# Designing a minibinder for 4a-hydroxytetrahydrobiopterin dehydratase

The target is 4a-hydroxytetrahydrobiopterin dehydratase from Flavobacteriales.

Target sequence: MDNNTEYEEISNQWLLENNKLIRSFKFKNFIITFNFMNEIALVAEEINHHPTWTNSYNQLKITLWTHDTNSLSKLDYLLAKRIDKLYEKFK

Starting binder: MSEELREEVRRKMEEAKDIIEKRIKEDPEAFLNNMMKVKDEKGEEGMALIIVMELDIESEDGEKYTLFIVLAVKSDGTIEVDAELEKQ

A model of the two together, with the target as the first chain:
């Protein structure tokens, strides 16, 4: 491992609260919001790890956590990272 | 997991910590500006930068693994490191 090792920061728009990663999103309309959720759903199936979320019209709240542990797991961080990257397309 | 592989995981975790410590020293303002809010179960609030690394490693017997490293860099300069190893 050297100074050129790739690493990624999790967006500071997530809140780490009670062993959960929480982030809210707001979009232009419902269809854009739903398309973002659909992209997340594809990733969730790929890694076999799924978010808790609430959508109302153009607003989406995502909560990531693992039931089996008292702490976040690698999959929660991995999904958060993938969501951050997906969001770049929808900004 | 073999003792050799366990040692390599520990070495990679320390290397990751060293890289991040060096980068914090080089640009502390960037580190502070990118921190997320943290709230623990006792209601105490803090800040942390969460960093994820993925590395490929191979055991002596040729088995391949993905090493996931998560670092939490606290505002007081403390770095917590955790890792998971997954066979490819």
């Amino acid at each position: 491992m050297d100074n050129n090792t790739e690493y990624e920061e999790i967006s500071n728009q997530w809140l780490l609260e009670n062993n959960k990663l929480i982030r809210s999103f707001k979009f232009k309309n419902f269809i854009i919001t739903f398309n973002f959720m659909n992209e997340i759903a594809l990733v969730a199936e790929e890694i076999n790890h799924h978010p808790t979320w609430t959508n109302s019209y153009n607003q989406l709240k995502i909560t990531l956590w693992t039931h089996d542990t008292n702490s976040l797991s690698k999959l929660d961080y991995l999904l958060a990272k993938r969501i951050d990257k997906l969001y770049e397309k929808f900004k | 997991m073999s003792e050799e592989l366990r040692e390599e995981v520990r070495r990679k975790m320390e290397e990751a910590k060293d890289i991040i410590e060096k980068r914090i020293k080089e640009d502390p303002e960037a580190f502070l500006n990118n921190m997320m809010k943290v709230k623990d179960e006792k209601g105490e609030e803090g800040m942390a930068l969460i960093i994820v690394m993925e590395l490929d490693i191979e055991s002596e017997d040729g088995e391949k693994y993905t090493l996931f490293i998560v670092l939490a860099v606290k505002s007081d300069g403390t770095i917590e490191v955790d890792a998971e190893l997954e066979k490819q």

All structures and binding outcomes here come from computation, not measurement.

1. Is it bad news for binding to put lysine in place of the binder's Asp18, which has no steady target contact, and valine in place of Ile51, which rests on target Tyr7? No, the prediction is neither good nor bad, and the starting design remains the baseline. Val51 still meets Tyr7, so a smaller hydrophobic side chain seems sufficient.

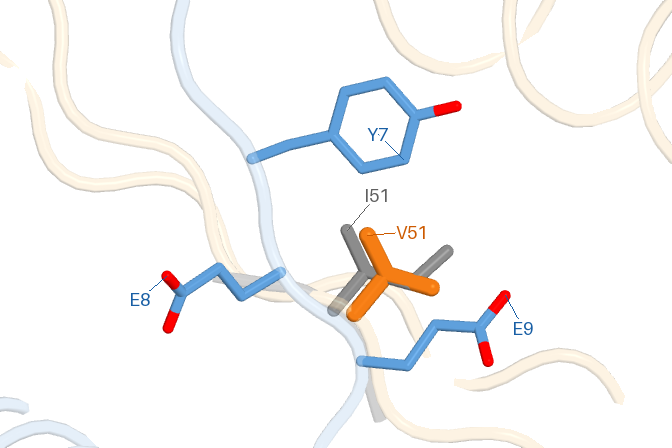
Valine (orange) in place of Ile51 (gray), with target Tyr7, Glu8 and Glu9 (blue). Dashes in these pictures mark polar contacts in a single prediction; the text follows the consensus of the predictions, so the two can differ.

2. Binder Lys39 pairs its backbone with target Leu16 and Asn18 and leans on Glu17, while binder Glu86 forms a salt bridge with target Lys74. How does binding change with methionine in place of Lys39 and isoleucine in place of Glu86? Predicted binding erodes sharply. No reliable bound arrangement emerges. Losing charges that complement the target may be responsible, though neither mutation is tested alone.

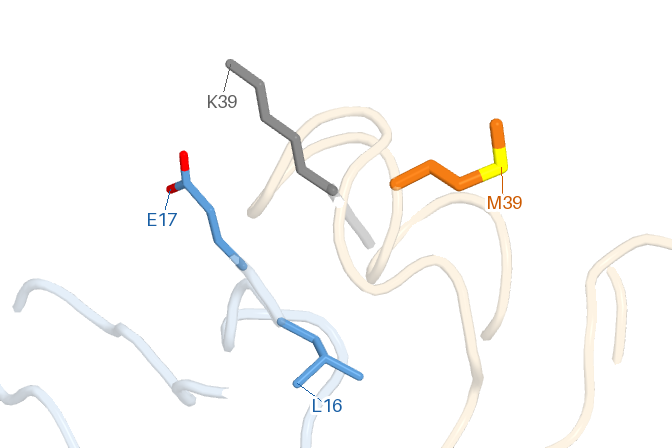
Methionine in place of Lys39, overlaid on the baseline's pose, with target Leu16 and Glu17.

3. Assume serine in place of Lys22, which grazes target Asn3, and asparagine in place of Asp40, which grazes target Asn18. Is binding predicted to drop? No, it should stay level. The new residues make equally faint contact, suggesting that neither charge matters much.

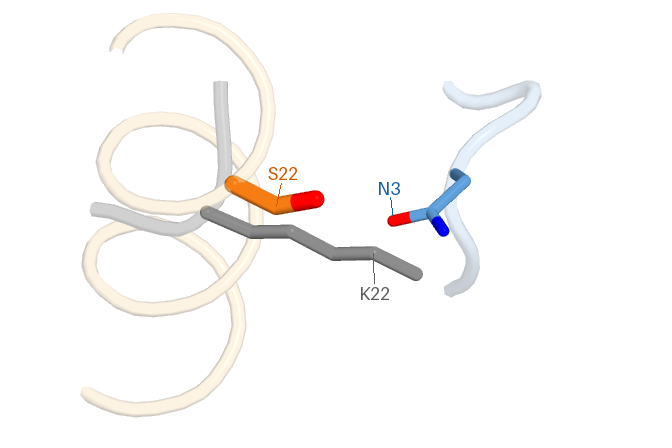
Serine in place of Lys22, with target Asn3.

4. Suppose the binder has glutamine in place of Phe68, which lies against target Lys74 and Leu78, and glycine in place of Val70, which touches target Tyr77. What happens to binding? It is expected to weaken greatly. The mutant cannot be placed on the target with confidence, plausibly because the mutations together strip away the nonpolar surface covering this target helix.

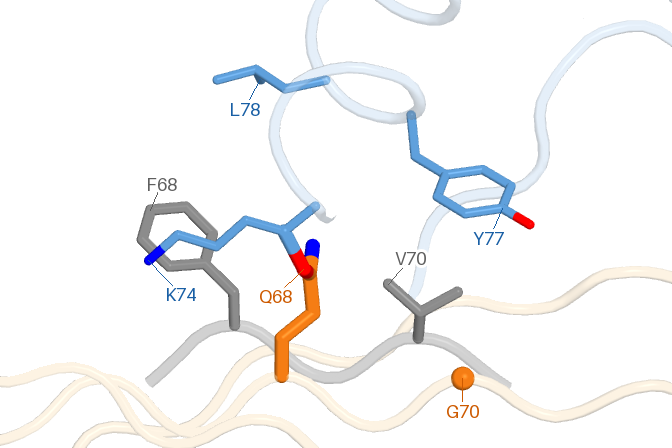
Glutamine in place of Phe68 and glycine in place of Val70, with target Lys74, Tyr77 and Leu78.

5. Binder Val52 pairs its backbone with target Glu8 and touches Ile10, while binder Phe68 covers target Lys74 and Leu78. Is binding better or worse with serine in place of Val52 and tyrosine in place of Phe68? Worse, by prediction. Ser52 keeps the pairing and hydrogen-bonds to target Lys81 but lets go of Ile10, and Tyr68 retains only Lys74. The new polar bond apparently cannot repay the lost hydrophobic packing.

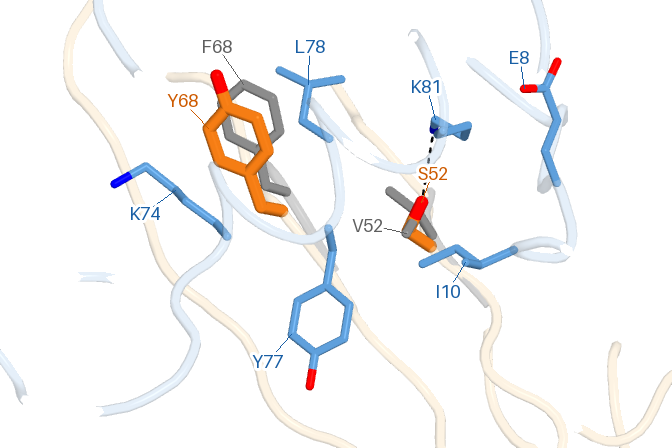
Serine in place of Val52 and tyrosine in place of Phe68, with target Ile10, Lys74, Leu78 and Lys81.

6. Should we expect a boost from leucine in place of Lys12, which touches target Met1, and histidine in place of Ile51, which touches target Tyr7? No, expect a steep decline. No dependable complex is predicted, so the cause is uncertain. Polar histidine may suit the surface beside Tyr7 poorly, but Leu12 could also contribute.

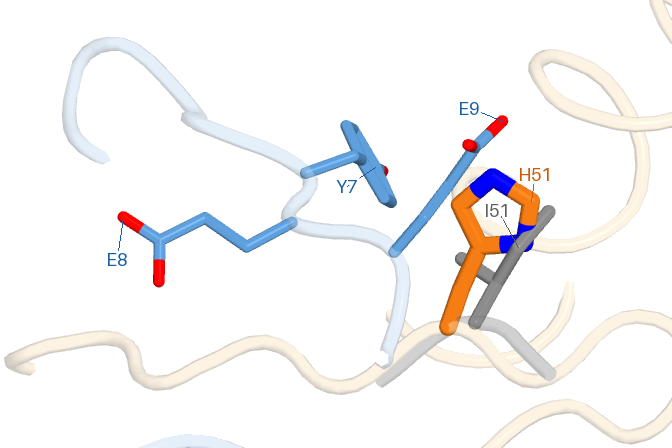
Histidine in place of Ile51, with target Tyr7, Glu8 and Glu9.

7. Binder Met36 nestles among target Ile10, Asn12, Trp14 and Leu21. Is glycine in place of Met36 bad news? Yes, very bad news for predicted binding. Gly36 only brushes Asn12, and neighboring binder residues lose hydrogen bonds to target Glu9, Asn12 and Asn18. Methionine probably anchors the first strand in this largely hydrophobic patch, whereas glycine leaves a gap and loosens the backbone.

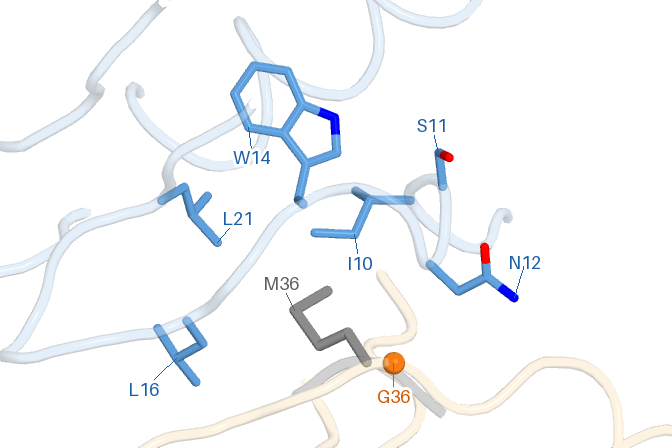
Glycine in place of Met36, with target Ile10, Asn12, Trp14 and Leu21.

8. How does binding change with phenylalanine in place of Val52, which meets target Glu8 and Ile10, and lysine in place of Ala72, which has no lasting target contact? Predicted binding gets a boost, and both mutations enter the baseline. Phe52 preserves the backbone pairing with Glu8 and reaches target Tyr77 and Leu78, while Lys72 touches target Leu16. The ring may fill space beside the target helix, although the credit cannot be divided between the mutations.

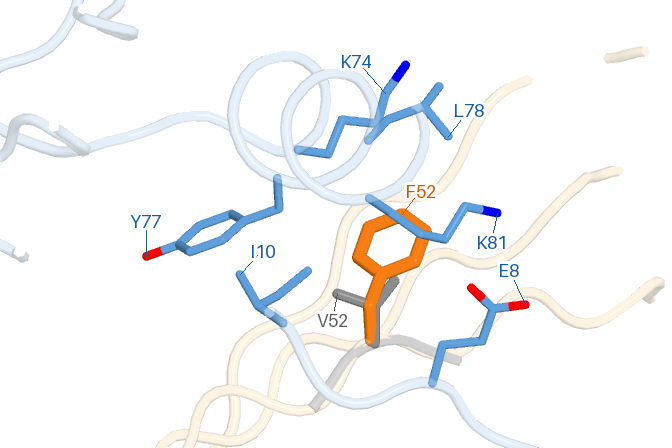
Phenylalanine in place of Val52, with target Glu8, Ile10, Tyr77 and Leu78.

9. Assume asparagine in place of Lys37, whose backbone pairs with target Leu16. Is binding predicted to drop? No, it is predicted to hold steady, and the baseline stands. Asn37 makes the same pairing, which presumably depends little on the side chain.

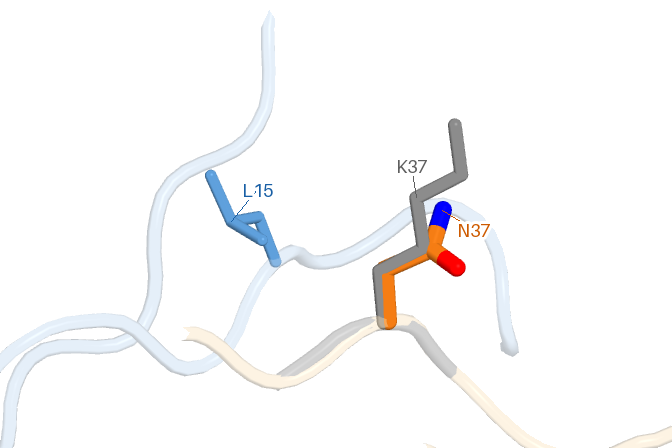
Asparagine in place of Lys37, with target Leu15.

10. Binder Arg23 hydrogen-bonds to the backbone of target Asn3 and Thr5 and lies on Tyr7, while binder Val70 touches target Tyr77. What happens with threonine in place of Arg23 and leucine in place of Val70? Modelled binding weakens greatly. Thr23 scarcely reaches Tyr7, Leu70 merely skims target Leu72, and binder Ile50 loses its hold on target Ile10. Threonine is probably too short for arginine's bonds, and leucine may fit poorly against the helix.

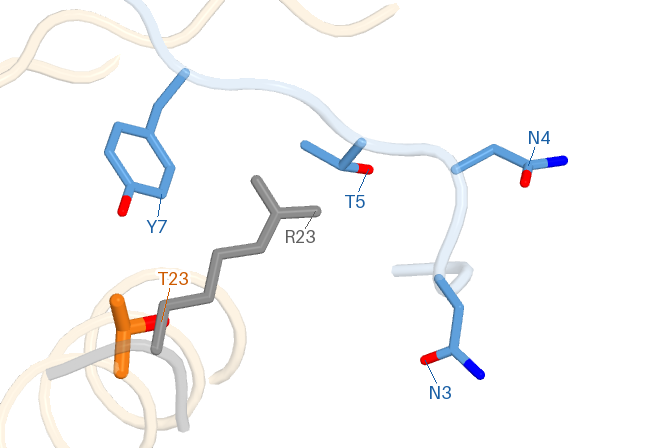
Threonine in place of Arg23, with target Asn3, Thr5 and Tyr7.

11. Is binding better or worse with just lysine in place of Asp18, a first-helix residue lacking steady target contact? It is predicted to be better, so Lys18 joins the baseline. Lysine makes no steady contact either. Elsewhere, binder Glu54 switches its salt bridge from target Lys81 to Lys74, and binder Phe52 and Phe68 gain packing, while Ile50 loses a backbone bond. These shifts do not clearly explain the gain, which is absent when Lys18 accompanies Val51 in the first mutant.

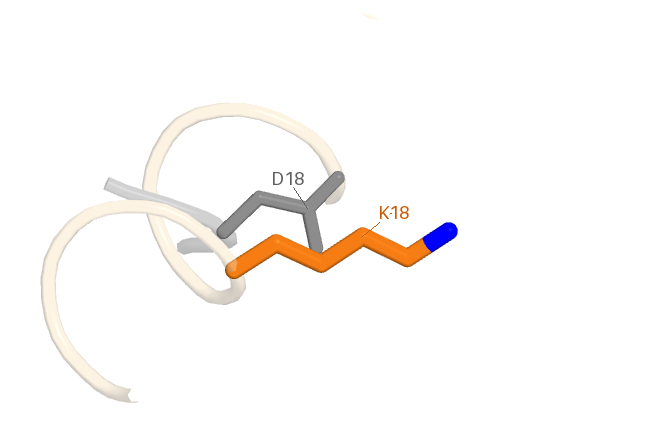
Lysine in place of Asp18, with no target residue near enough to draw.

12. Should we expect a boost from serine in place of Ala30, on the second helix and without stable target contact? No, expect no change, and the baseline keeps alanine. Ser30 likewise finds no partner on the target.

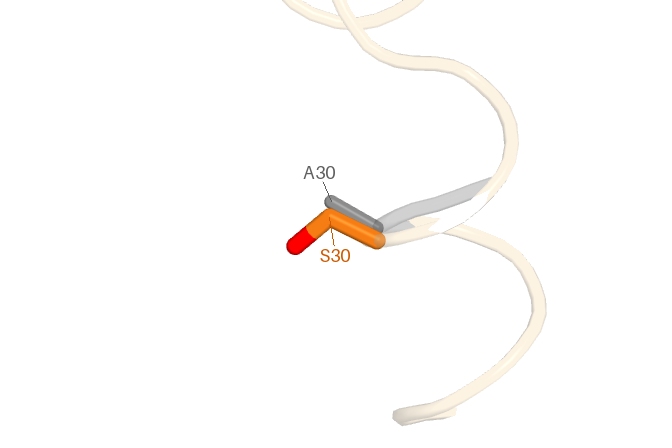
Serine in place of Ala30, with no target residue close enough to show.

13. Is tyrosine in place of Val70, which sits against target Tyr77, bad news? Yes, computed binding is far poorer. Tyr70 touches target Tyr77 and Lys74 and hydrogen-bonds to the latter's backbone. However, binder Phe52 loses target Leu78, and binder Glu54 loses its salt bridge. The bulky ring likely makes its own contacts at its neighbors' expense.

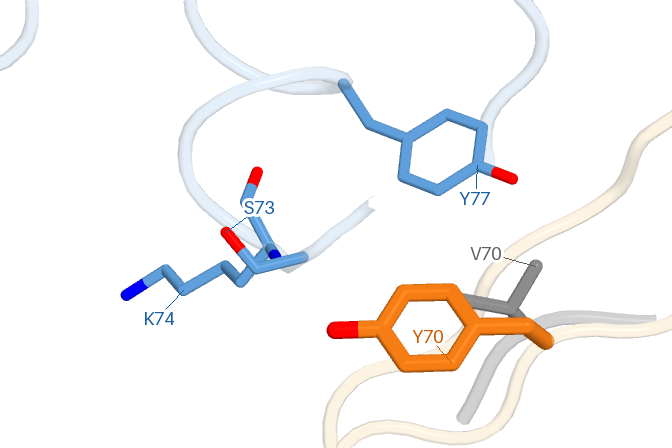
Tyrosine in place of Val70, with target Ser73, Lys74 and Tyr77.

14. How does phenylalanine in place of Ile51, which rests on target Tyr7, change binding? It leaves predicted binding as is and is not adopted. Phe51 touches target Glu9 as well as Tyr7. Taken with the valine and histidine mutants, this suggests that nonpolar character matters more here than size.

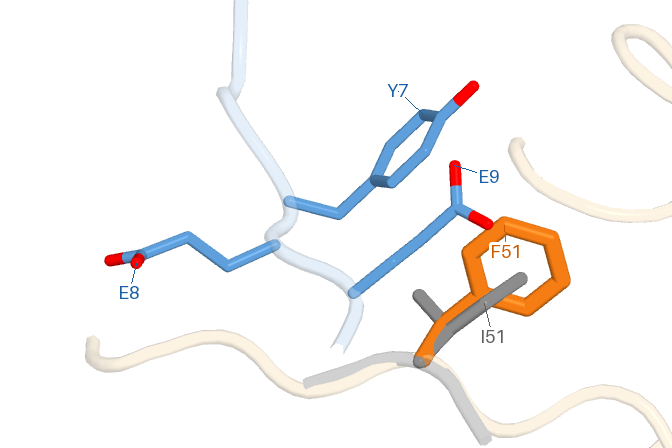
Phenylalanine in place of Ile51, with target Tyr7, Glu8 and Glu9.

15. Assume serine in place of both Glu41, which just reaches target Asn18, and Asp76, which has no steady target partner. Is binding predicted to drop? No, it should stay about level. Ser41 still grazes Asn18 and Ser76 stays unengaged, so these loop charges appear dispensable.

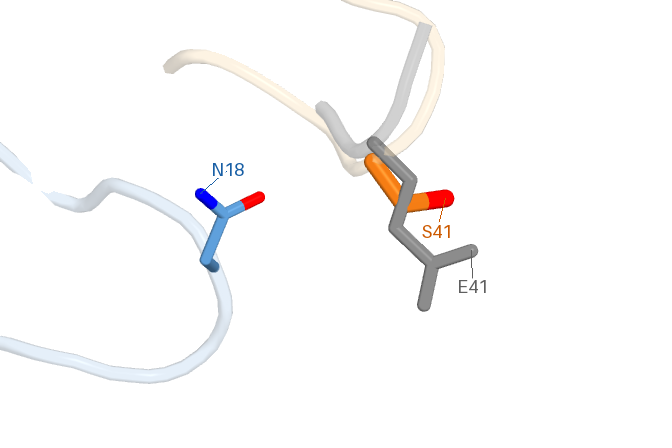
Serine in place of Glu41, with target Asn18.

16. Suppose we put glutamine in place of Lys12, which leans on target Met1. What happens to binding? Little change is predicted. Gln12 hydrogen-bonds to the backbone of Met1, perhaps making up for the lost packing.

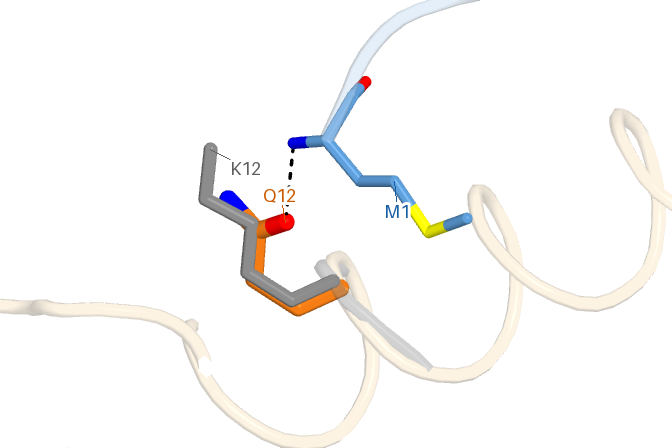
Glutamine in place of Lys12, with target Met1.

17. Is binding better or worse with arginine in place of Lys72, which now only skims target Leu16 and Tyr77? Neither, as modelled binding looks about equal. Arg72 settles against Leu16, and either long, positive side chain seems acceptable.

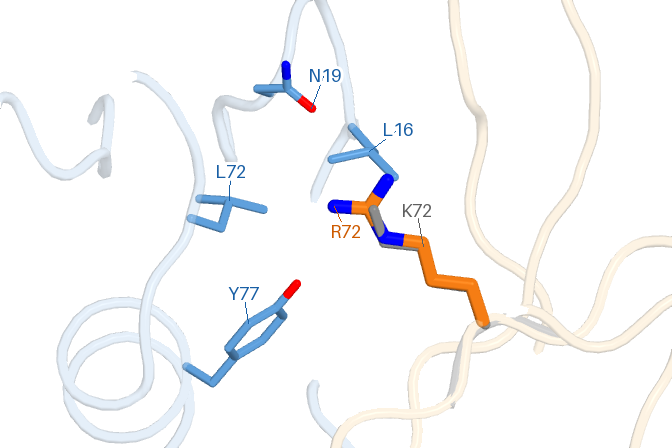
Arginine in place of binder Lys72, with target Leu16, Asn19, Leu72 and Tyr77.

18. Should we expect a boost from leucine in place of Val38, which touches target Leu16, and isoleucine in place of Met53, which touches target Met1 and Tyr7? No, expect a decline. Both new residues keep those partners, while binder Met36 shifts its contacts and Phe52 loses packing against target Glu8. Altered shape may disturb the fit, but the contacts give no clear cause.

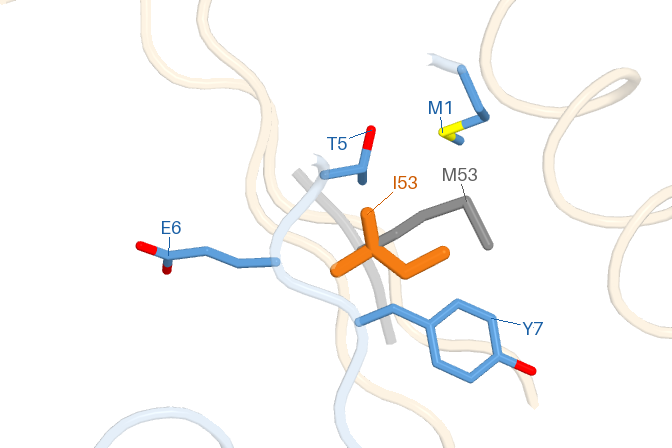
Isoleucine in place of Met53, with target Met1, Thr5, Glu6 and Tyr7.

19. Is aspartate in place of Glu54, which forms a salt bridge with target Lys74, bad news? No, it is neither good nor bad for predicted binding. Asp54 keeps the bridge, suggesting that a shorter acidic side chain serves about as well.

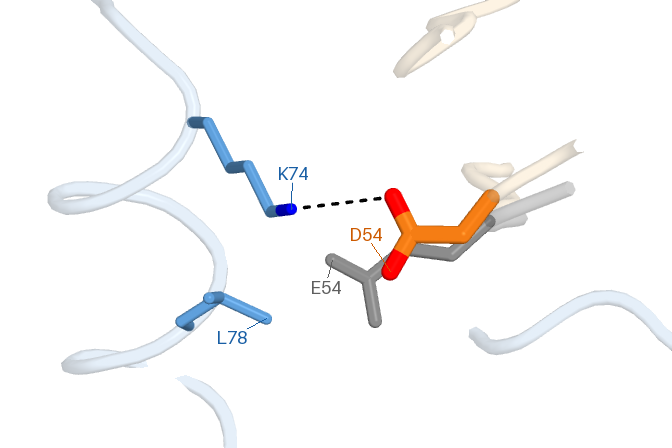
Aspartate in place of Glu54, with target Lys74 and Leu78.

The best design overall carries lysine in place of Asp18, phenylalanine in place of Val52 and lysine in place of Ala72. It is predicted to bind better than the start, with a confidently modelled interface.

Final binder: MSEELREEVRRKMEEAKKIIEKRIKEDPEAFLNNMMKVKDEKGEEGMALIIFMELDIESEDGEKYTLFIVLKVKSDGTIEVDAELEKQ

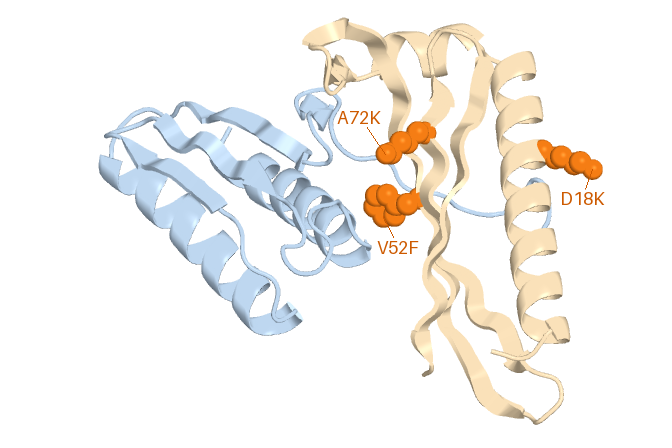
The final complex, with the target pale blue, the binder pale orange and the mutated side chains as orange spheres.

The predictions favor a binder that pairs its backbone with target Leu16 and Glu8 and supports that pairing with hydrophobic side chains. Met36, against target Ile10 and Trp14, is the clearest anchor. Facing target Tyr77 and Leu78, they favor phenylalanine at binder positions 52 and 68 and a compact valine at 70. Position 51 accepts nonpolar side chains of varied size against target Tyr7. Lys18 helps for unclear reasons.

Paired mutations suggest, less firmly, keeping Arg23 for the target's N-terminal backbone, Lys39 beside target Glu17, acidic Glu86 beside target Lys74, a long positive residue at 72, and the shapes of Val38 and Met53. The predictions argue against removing the side chain at 36, crowding position 70, or trading hydrophobic packing for polar groups, even when a new hydrogen bond appears.